# Reading a Nanobody Interface, One Substitution at a Time

The target was a Mor transcription activator domain-containing protein from Lachnospiraceae, and the sequence used may be one domain of it. The binder was a nanobody, a single antibody domain that reaches its target mainly through three loops, CDR1, CDR2 and CDR3. Everything reported below, the structures as well as the outcomes, is a model's prediction; nothing was measured in a laboratory.

Target sequence: MDNLTRLDNLLDMDPLLLMEHLRKEVDLRFPDGIDTETGKMEAVQMLNKAAAYVCYFKEMETLARITKRDRKRQGCGKEEFDRILGVEEVMEAYKRIAEMHYDAITRMLYTKKLMLEETRMLGKTV

Starting nanobody: QVQLVETGGGLVQPGGSLKLSCAASGSTFGIGDMGWYRQAPGKQRELVATMTRSGRIESEDSVKGRFTISRDNAKNTVYLQMNSLKPEDTAVYYCNAENVLPTGEQYWGQGTQVTVSS

Backbone model:
Amino acid sequence: MDNLTRLDNLLDMDPLLLMEHLRKEVDLRFPDGIDTETGKMEAVQMLNKAAAYVCYFKEMETLARITKRDRKRQGCGKEEFDRILGVEEVMEAYKRIAEMHYDAITRMLYTKKLMLEETRMLGKTV
Amino acid sequence: QVQLVETGGGLVQPGGSLKLSCAASGSTFGIGDMGWYRQAPGKQRELVATMTRSGRIESEDSVKGRFTISRDNAKNTVYLQMNSLKPEDTAVYYCNAENVLPTGEQYWGQGTQVTVSS
């Protein structure tokens, strides 16, 4: 299914129900810990998943915005305009959620790197 | 998780008609496209028809004018009305549904046999 077909399906959905559906289906968890190789691998997988969601929701937001502008130019009614706007807003919200998740995990990994470097430098002075 | 159950297959004479039904159950809200594929013995599975939630249709040229896809979104059910059936339409017909999320999950039914012969 291409993204224009995906947008066509989304525009037939109630935006509030769509938001509740995405809340259940968009799985953005934090790793339990990053001290083990398994934990580090889970964190990388979660980053990749978050990045894929960012790309998807950004594209869908953009397509909805373009569609909204074009249908307004064609004389669409207020109800149709508001429905497309609702879908655009839901896509923007989940894009931001995925971005925040990505940034949080990135900070966890960076903080861990700094702690390991500090421990290594301390070991050298001993 | 989504489960698809097909009904309506069977044996029919050339020129006859059948109506296939496929009901989706489980976590169905995120389903976008629903449709039908078919697989004849020794051949690859091929698209027959799909329909978006809004009613946009894509169908194979060989079935246009003979097969009509429809759906009832409230029942999460897609239908295939098959008219003017020919022996070459003999196949297992599979229901398909596709999620709108980027994971792109597709769901398949078990298939229903359609046989067109004298």
């Amino acid at each position: 299914m291409d993204n224009l077909t995906r947008l066509d399906n989304l525009l037939d959905m109630d935006p509030l129900l769509l938001m509740e559906h995405l809340r259940k289906e968009v799985d953005l968890r934090f790793p339990d810990g990053i001290d083990t190789e398994t934990g580090k691998m889970e964190a990388v997988q979660m980053l990749n998943k978050a990045a894929a969601y960012v790309c998807y929701f950004k594209e869908m937001e953009t397509l909805a915005r373009i569609t909204k502008r074009d249908r307004k130019r064609q004389g669409c009614g207020k109800e149709e305009f508001d429905r497309i706007l609702g879908v655009e807003e839901v896509m923007e919200a989940y894009k931001r959620i995925a971005e925040m998740h990505y940034d949080a995990i990135t900070r966890m990994l960076y903080t861990k790197k700094l702690m390991l470097e500090e421990t290594r430098m301390l070991g050298k002075t001993v | 998780q989504v489960q698809l159950v097909e009904t309506g297959g069977g044996l029919v004479q050339p020129g006859g008609s059948l109506k296939l039904s496929c009901a989706a159950s489980g976590s169905t809200f995120g389903i976008g496209d629903m449709g039908w594929y078919r697989q004849a013995p020794g051949k690859q599975r091929e698209l027959v028809a799909t329909m978006t939630r809004s009613g946009r249709i894509e169908s194979e040229d060989s079935v246009k004018g003979r097969f009509t896809i429809s759906r009832d979104n409230a029942k999460n059910t897609v239908y295939l009305q098959m008219n003017s059936l020919k022996p070459e339409d003999t196949a297992v017909y599979y229901c398909n549904a596709e999620n709108v999320l980027p994971t792109g999950e597709q769901y398949w039914g078990q298939g229903t046999q359609v046989t067109v012969s004298s």

Residues were numbered sequentially along each chain. In the starting model, the nanobody lay across a mostly helical surface of the target, with the target's loop residues Met1 and Met13 also in reach.

CDR1 placed Phe29 on a largely greasy patch made by the target's Met13, Leu17, Leu18 and His21. Nearby, the binder's Asp33 packed on Met1 and hydrogen-bonded to Asn9. CDR2 faced the acidic part of the surface. There, Thr52 and Ser54 hydrogen-bonded to Asp8, Arg56 formed a salt bridge with Asp8, and Arg53 formed another with Asp12.

CDR3 covered the remaining side. Glu98 hydrogen-bonded to the backbone of Met1, Val100 packed on Asn9, Leu10 and Met13, Leu101 packed on Leu22 and Glu25, and Pro102 rested on Tyr56. This design was the first current lead.

## Trial 1: Pro102Gln

This substitution was in CDR3, where the binder's Pro102 packed against the target's Tyr56. It exchanged a compact, rigid, nonpolar residue for a longer, flexible, polar one.

Predicted affinity was much lower, and the starting design remained the current lead. The model did not settle on a trustworthy placement for the variant, so there were no new contacts to compare. One possible reason is that glutamine's flexible polar chain was a poor replacement for proline against an aromatic ring.

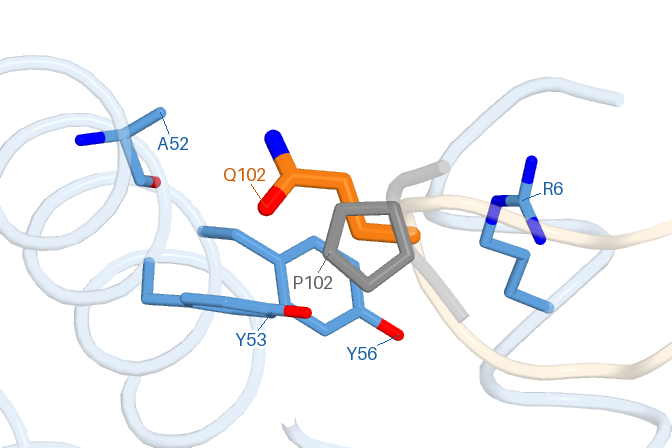
Close-up of Pro102Gln, with the old side chain in gray, the new one in orange and the target's Arg6, Ala52, Tyr53 and Tyr56 in blue. Dashes in these pictures mark polar contacts in a single prediction; some don't hold up in repeat predictions, and the text doesn't count them.

## Trial 2: Arg53Ile

Arg53 sat in CDR2. Its side chain formed a salt bridge with the target's Asp12 and packed on Asn9, Asp12 and Met13, while its backbone hydrogen-bonded to Asn9. Isoleucine is nonpolar and carries no charge.

The change was computed to be strongly unfavorable, and the lead did not change. No reliable pose emerged, which left the fate of the individual contacts unknown. The likely problem was the loss of a positive charge opposite Asp12.

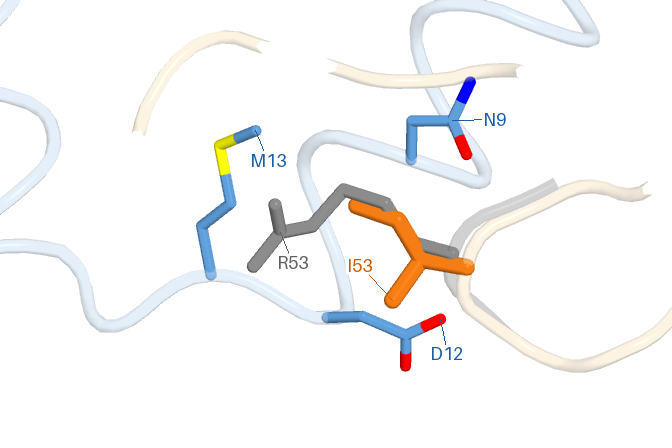
Close-up of Arg53Ile, with the target's Asn9, Asp12 and Met13.

## Trial 3: Thr52Lys

Next to Arg53 in CDR2, Thr52 hydrogen-bonded to the target's Asp8. Lysine put a long, positively charged chain in place of a short, neutral one.

Predicted affinity fell by a large margin, so Thr52 stayed in the lead. With no dependable model of the variant, the contacts could not explain the result. Lysine's charge is opposite to that of Asp8, yet this attraction was evidently not enough in the prediction; the added length may have been hard to accommodate.

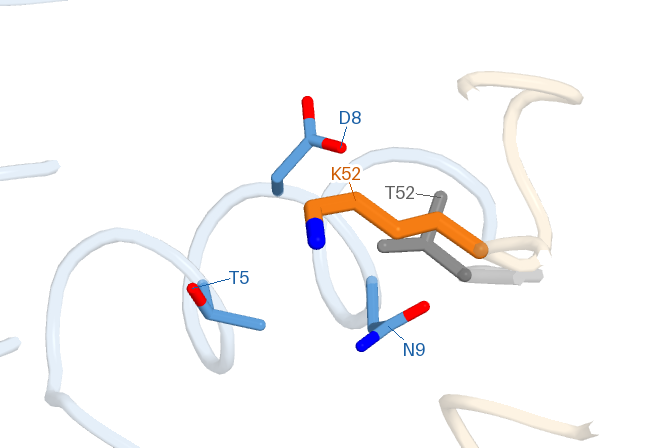
Close-up of Thr52Lys, with the target's Thr5, Asp8 and Asn9.

## Trial 4: Gly32Leu

Gly32, in CDR1, made only slight contact with the target's Asn9. Having no side chain, glycine occupies very little room; leucine adds a branched, greasy one.

The substitution was computed to be highly unfavorable and was not kept. The model gave no placement worth interpreting. Leucine's extra bulk at a position close to the target is a plausible cause, though no contacts were available to confirm it.

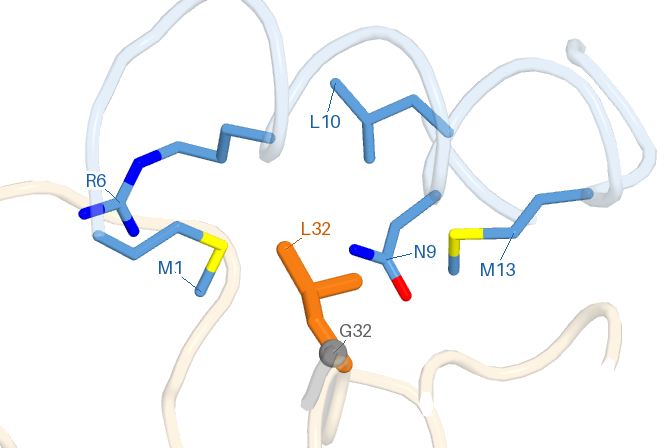
Close-up of Gly32Leu, with the target's Met1, Arg6, Asn9, Leu10 and Met13.

## Trial 5: Arg53Lys

Here Arg53 was exchanged for the other common positively charged residue. The original arginine paired with the target's Asp12, packed on Asn9, Asp12 and Met13, and hydrogen-bonded to Asn9 through its backbone.

Even so, predicted affinity was far lower, and Arg53 was retained. The pose was again too uncertain to read. Since lysine keeps the charge, charge alone did not appear to satisfy this site; arginine's larger charged group may have mattered as well.

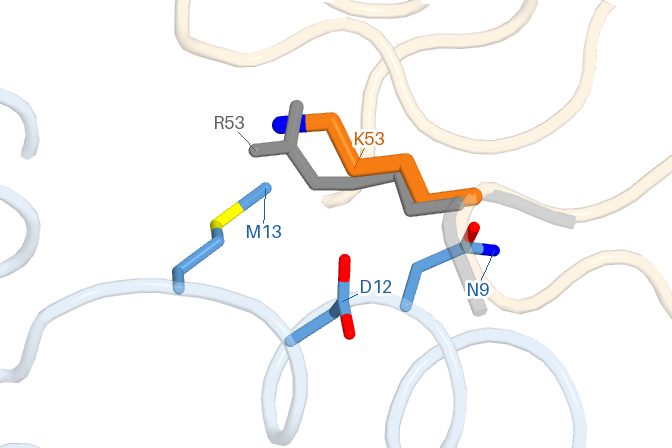
Close-up of Arg53Lys, with the target's Asn9, Asp12 and Met13.

## Trial 6: Asp33Asn

Asp33, in CDR1, packed on the target's Met1 and hydrogen-bonded to Asn9. Asparagine is nearly the same size but neutral.

This time predicted affinity was higher. Asp33Asn was carried forward, and the design containing it became the current lead. Asn33 kept both the packing on Met1 and the hydrogen bond to Asn9, while the backbones of Asn99 and Leu101 in CDR3 gained hydrogen bonds to the target's Arg6. Removing a negative charge may have helped on a surface that includes the target's Asp8 and Asp12, but the direct contacts at position 33 did not themselves show why.

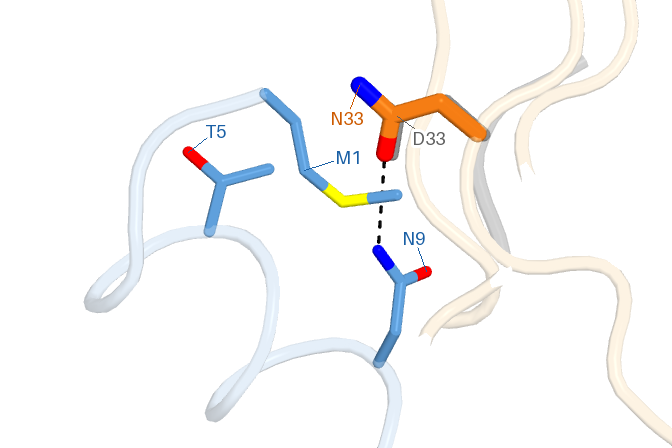
Close-up of Asp33Asn, with the target's Met1, Thr5 and Asn9.

## Trial 7: Arg53Ser

In the new lead, Arg53 still formed its salt bridge with the target's Asp12, packed on Asn9, Asp12 and Met13, and hydrogen-bonded to Asn9 through its backbone. Serine is short, polar and neutral.

The outcome was a large drop in predicted affinity, and the lead stood. This variant did yield a readable interface. The backbone hydrogen bond to Asn9 survived, and Ser53 added side-chain hydrogen bonds to Asn9 and Asp12. It also packed on Asp12, while neighboring Thr52 and Ser54 packed on Asn9 and Asp12, respectively. Missing were the salt bridge and the packing on Met13, which a small, uncharged residue could not be expected to replace.

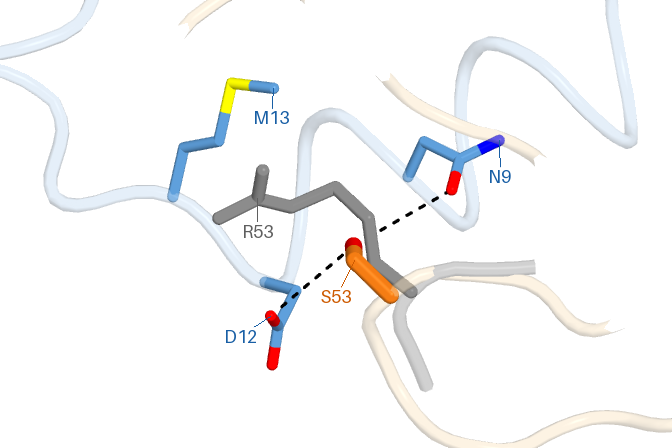
Close-up of Arg53Ser, with the target's Asn9, Asp12 and Met13.

## Trial 8: Pro102Thr

Pro102 in CDR3 packed on the target's Tyr56. Threonine is also compact, but it brings a hydroxyl group and a less rigid backbone.

Predicted affinity was essentially unchanged. With no gain to justify a switch, the lead kept Pro102. Thr102 packed on Glu25 and Tyr53 instead, and its backbone hydrogen-bonded to Arg6 and Tyr56. Around it, Val100 gave up its backbone bond to Arg6 and its packing on Leu10 and Met13, but packed on Met1 and Arg6; Leu101 packed on Met13. These gains and losses may have roughly balanced.

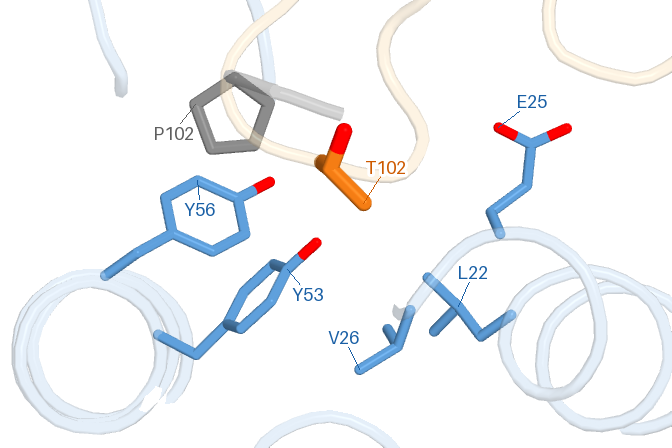
Close-up of Pro102Thr, with the old binder laid onto the new pose and the target's Leu22, Glu25, Val26, Tyr53 and Tyr56.

## Trial 9: Asn33His

The lead's Asn33, in CDR1, packed on the target's Met1 and hydrogen-bonded to Asn9. Histidine can also form hydrogen bonds, but its ring is larger.

Predicted affinity was much lower, and Asn33 was kept. The model offered no convincing pose, so it was unclear which contacts survived. The ability to hydrogen-bond was apparently not sufficient on its own, and the ring's size may have been the difficulty.

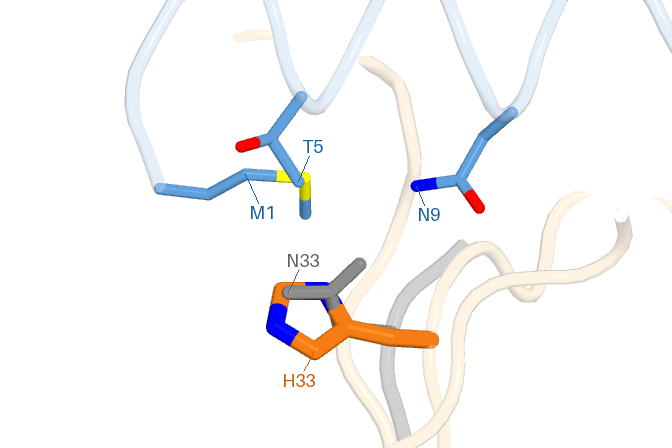
Close-up of Asn33His, with the target's Met1, Thr5 and Asn9.

## Trial 10: Gly30Asn

Gly30, in CDR1 beside Phe29, only grazed the target's Met13 and His21. Asparagine gave this position a short polar side chain.

The substitution was computed to be unfavorable, and the lead was unchanged. Asn30 reached toward Met13, Leu18, His21 and Glu25, but only lightly. In CDR3, Pro102 gained packing on Tyr53, whereas Asn99 and Leu101 lost their backbone hydrogen bonds to Arg6, and Thr103 lost a hydrogen bond to Tyr53. A small polar group probably gained little from a partly greasy surface.

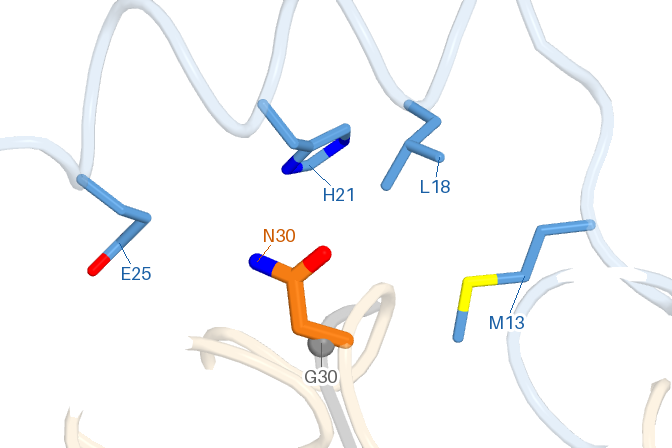
Close-up of Gly30Asn, with the target's Met13, Leu18, His21 and Glu25.

## Trial 11: Arg53Gly

This substitution removed the whole side chain of Arg53 in CDR2, the one that bridged to the target's Asp12 and packed on Asn9, Asp12 and Met13. Glycine could in principle still offer a backbone hydrogen bond to Asn9.

Predicted affinity dropped sharply, and Arg53 remained in place. No credible pose was available to show whether the backbone bond persisted. The simplest inference is that the position needed a side chain, including its charge.

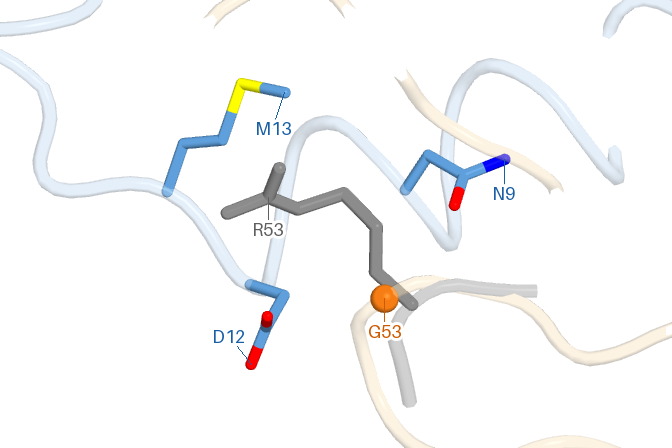
Close-up of Arg53Gly, with the target's Asn9, Asp12 and Met13.

## Trial 12: Arg53Phe

Phenylalanine tested a large aromatic side chain at the same CDR2 position. The arginine it replaced made a salt bridge with the target's Asp12, packed on Asn9, Asp12 and Met13, and used its backbone to hydrogen-bond to Asn9.

This was computed to be strongly unfavorable, so the lead carried on with Arg53. The variant's placement was too doubtful to analyze. Phenylalanine offers bulk but no charge to pair with Asp12, which may be why size did not compensate.

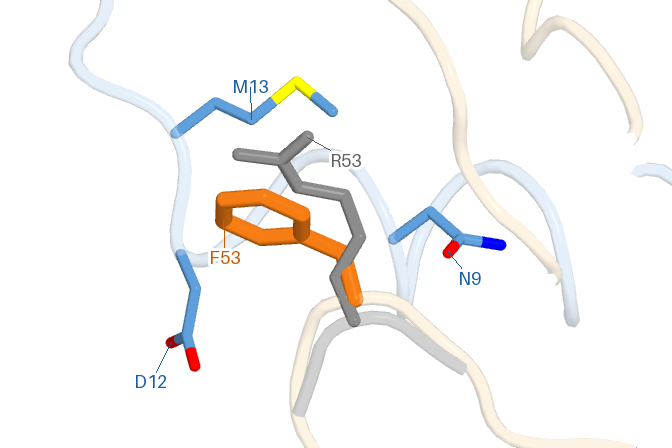
Close-up of Arg53Phe, with the target's Asn9, Asp12 and Met13.

## Trial 13: Gly30Phe

Gly30 in CDR1 lay near the target's Met13 and His21 without engaging them firmly. Phenylalanine added a large aromatic side chain there.

Predicted affinity rose, and Gly30Phe joined Asp33Asn in the current lead. Phe30 packed on the target's His21, Leu22 and Glu25, and Pro102 gained packing on Tyr53. The backbone hydrogen bonds from Asn99, Val100 and Leu101 to Arg6 disappeared. The broad nonpolar surface of the new ring probably outweighed those losses.

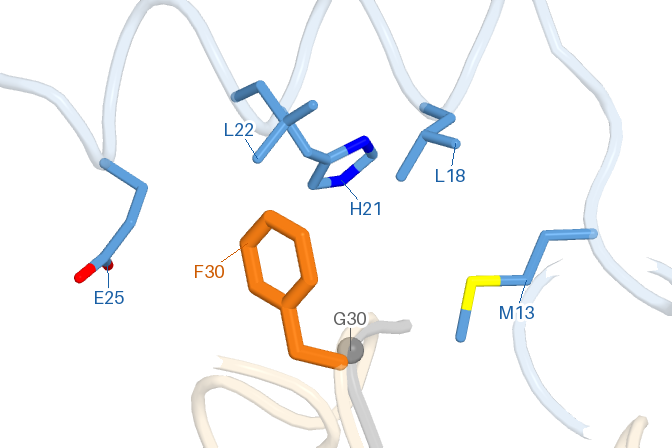
Close-up of Gly30Phe, with the target's Met13, Leu18, His21, Leu22 and Glu25.

## Trial 14: Phe29Leu

Phe29, now beside Phe30 in CDR1, packed on the target's Met13, Leu17, Leu18 and His21. Leucine is also greasy, but smaller and not aromatic.

Predicted affinity was much lower, and Phe29 was kept. Leu29 packed only on His21, losing Met13, Leu17 and Leu18. Its smaller nonpolar surface is the likely reason: being greasy was not enough without phenylalanine's reach.

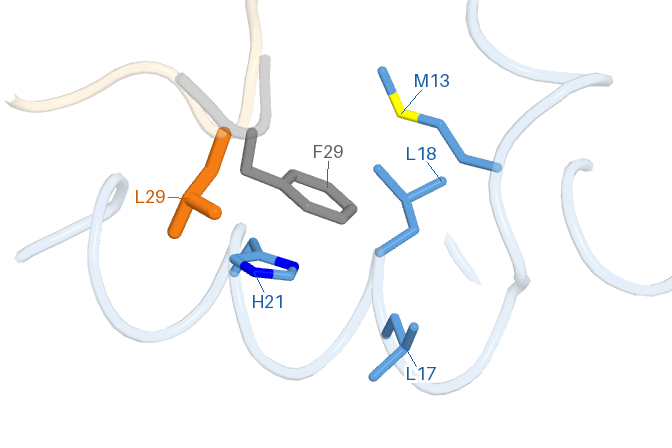
Close-up of Phe29Leu, with the target's Met13, Leu17, Leu18 and His21.

## Trial 15: Phe29Lys

At the same position, lysine substituted a flexible, charged chain for the aromatic ring that packed on the target's Met13, Leu17, Leu18 and His21.

The computed effect was severely unfavorable, and the lead was unaltered. Lys29 made only faint contact with Met13 and Leu17. The change also reached its neighbors: Phe30 lost its packing on Leu22 and Glu25, and Val100 exchanged its backbone hydrogen bond to Tyr56 for one to Arg6. Leu101 did gain packing on His21. A charged group was probably ill suited to this mostly nonpolar patch.

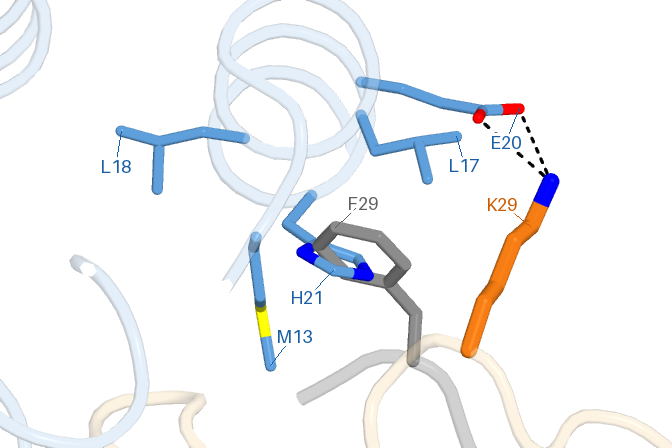
Close-up of Phe29Lys, with the target's Met13, Leu17, Leu18, Glu20 and His21.

## Trial 16: Asn33Leu

Asn33 in CDR1 combined packing on the target's Met1 with a hydrogen bond to Asn9. Leucine is similar in size but entirely nonpolar.

Predicted affinity was lower, and Asn33 stayed. Leu33 still packed on Met1, and Thr52 gained packing on Asn9, but the hydrogen bond from position 33 was gone. Leucine's side chain cannot form one, which probably accounts for at least part of the decline.

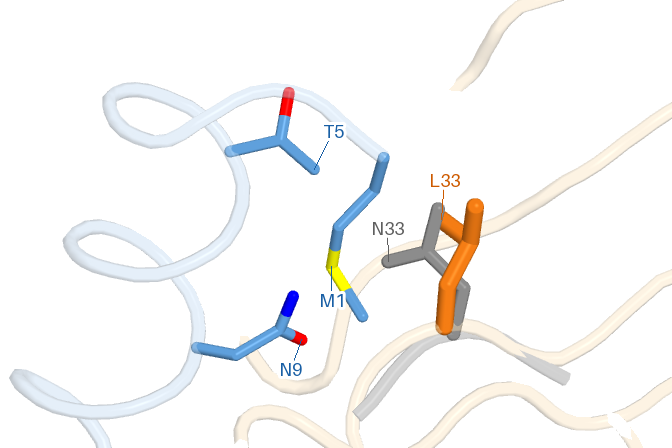
Close-up of Asn33Leu, with the target's Met1, Thr5 and Asn9.

## Trial 17: Phe29Trp

Tryptophan enlarged the aromatic side chain at position 29, where phenylalanine packed on the target's Met13, Leu17, Leu18 and His21.

The substitution was computed to be unfavorable, and the lead kept Phe29. Trp29 packed on the same target residues, so the contacts alone did not explain the decline. The larger ring system may simply have fitted less comfortably.

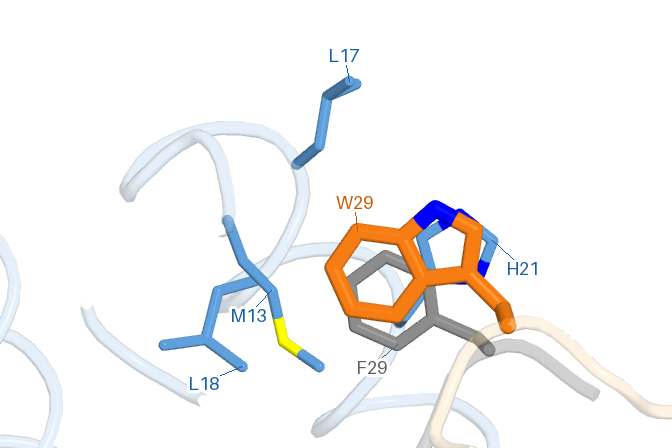
Close-up of Phe29Trp, with the target's Met13, Leu17, Leu18 and His21.

## Trial 18: Val100Thr

In CDR3, Val100 packed on the target's Asn9, Leu10 and Met13, and its backbone hydrogen-bonded to Tyr56. Threonine has almost the same size but carries a polar hydroxyl group.

Predicted affinity was lower, and Val100 was retained. Thr100 kept the packing on Asn9 and Leu10 and the backbone bond to Tyr56, but lost Met13. A more polar side chain was probably less at home beside that greasy residue.

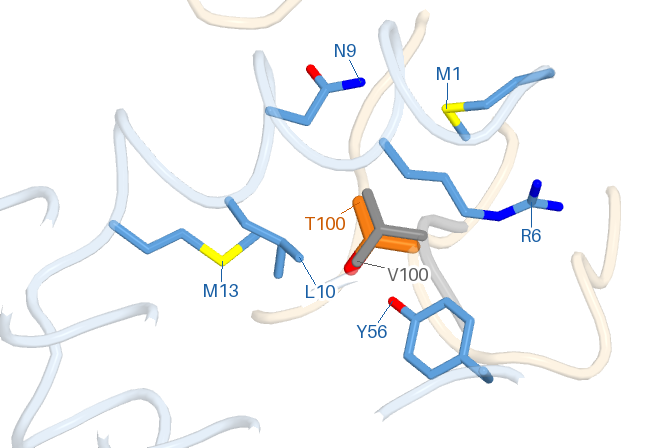
Close-up of Val100Thr, with the target's Met1, Arg6, Asn9, Leu10, Met13 and Tyr56.

## The Resulting Design

The best design was the one reached in Trial 13, which carried Asp33Asn/Gly30Phe. Its predicted affinity was much higher than that of the starting nanobody, although confidence in the modelled interface was only moderate.

Final nanobody: QVQLVETGGGLVQPGGSLKLSCAASGSTFFIGNMGWYRQAPGKQRELVATMTRSGRIESEDSVKGRFTISRDNAKNTVYLQMNSLKPEDTAVYYCNAENVLPTGEQYWGQGTQVTVSS

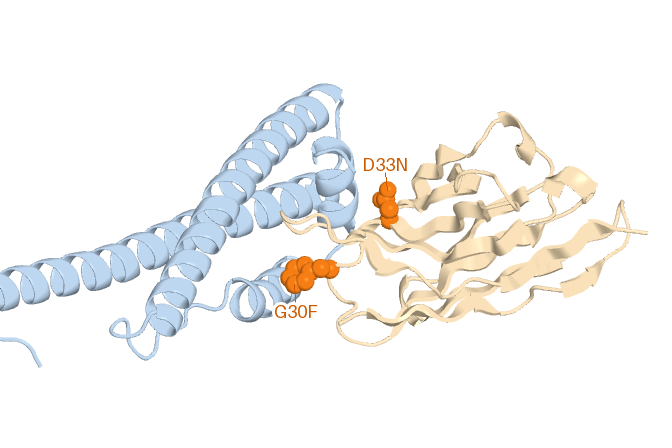
The whole final complex, with the target in pale blue, the binder in pale orange, and the side chains that differ from the start, Phe30 and Asn33, as orange spheres.

## What This Target Wants from a Binder

The predictions favor two neighboring aromatic residues in CDR1. Position 29 calls for phenylalanine against the target's Met13, Leu17, Leu18 and His21: leucine and lysine lost much of that packing, and tryptophan fared worse despite keeping it. Position 30 favors phenylalanine over His21, Leu22 and Glu25, whereas asparagine did worse than glycine. At position 32, glycine is the safer choice, since leucine was strongly disfavored.

Position 33 favors a compact, neutral residue able to hydrogen-bond to Asn9 while packing on Met1. Asparagine met that description; aspartate, leucine and histidine all ranked below it.

In CDR2, the predictions favor arginine at position 53, facing Asp12. Every replacement was much worse, including lysine, so positive charge is probably necessary but not sufficient. Threonine at position 52, which hydrogen-bonded to Asp8, should not be traded for lysine.

In CDR3, position 100 favors valine, whose nonpolar side chain packed on Met13 where threonine did not. Position 102 is more permissive, but not freely so: proline and threonine were about equal, while glutamine was much worse. Glu98, Ser54 and Arg56 also contacted the target in the final model, but they were never varied, so their importance remains untested even by computation.

The broader lesson is to match each part of the surface: aromatic bulk over the greasy helical patch, arginine opposite Asp12, and small, well-chosen side chains where space appears limited. The predictions advise against putting charge into the greasy patch, or assuming that a residue of similar character will serve equally well.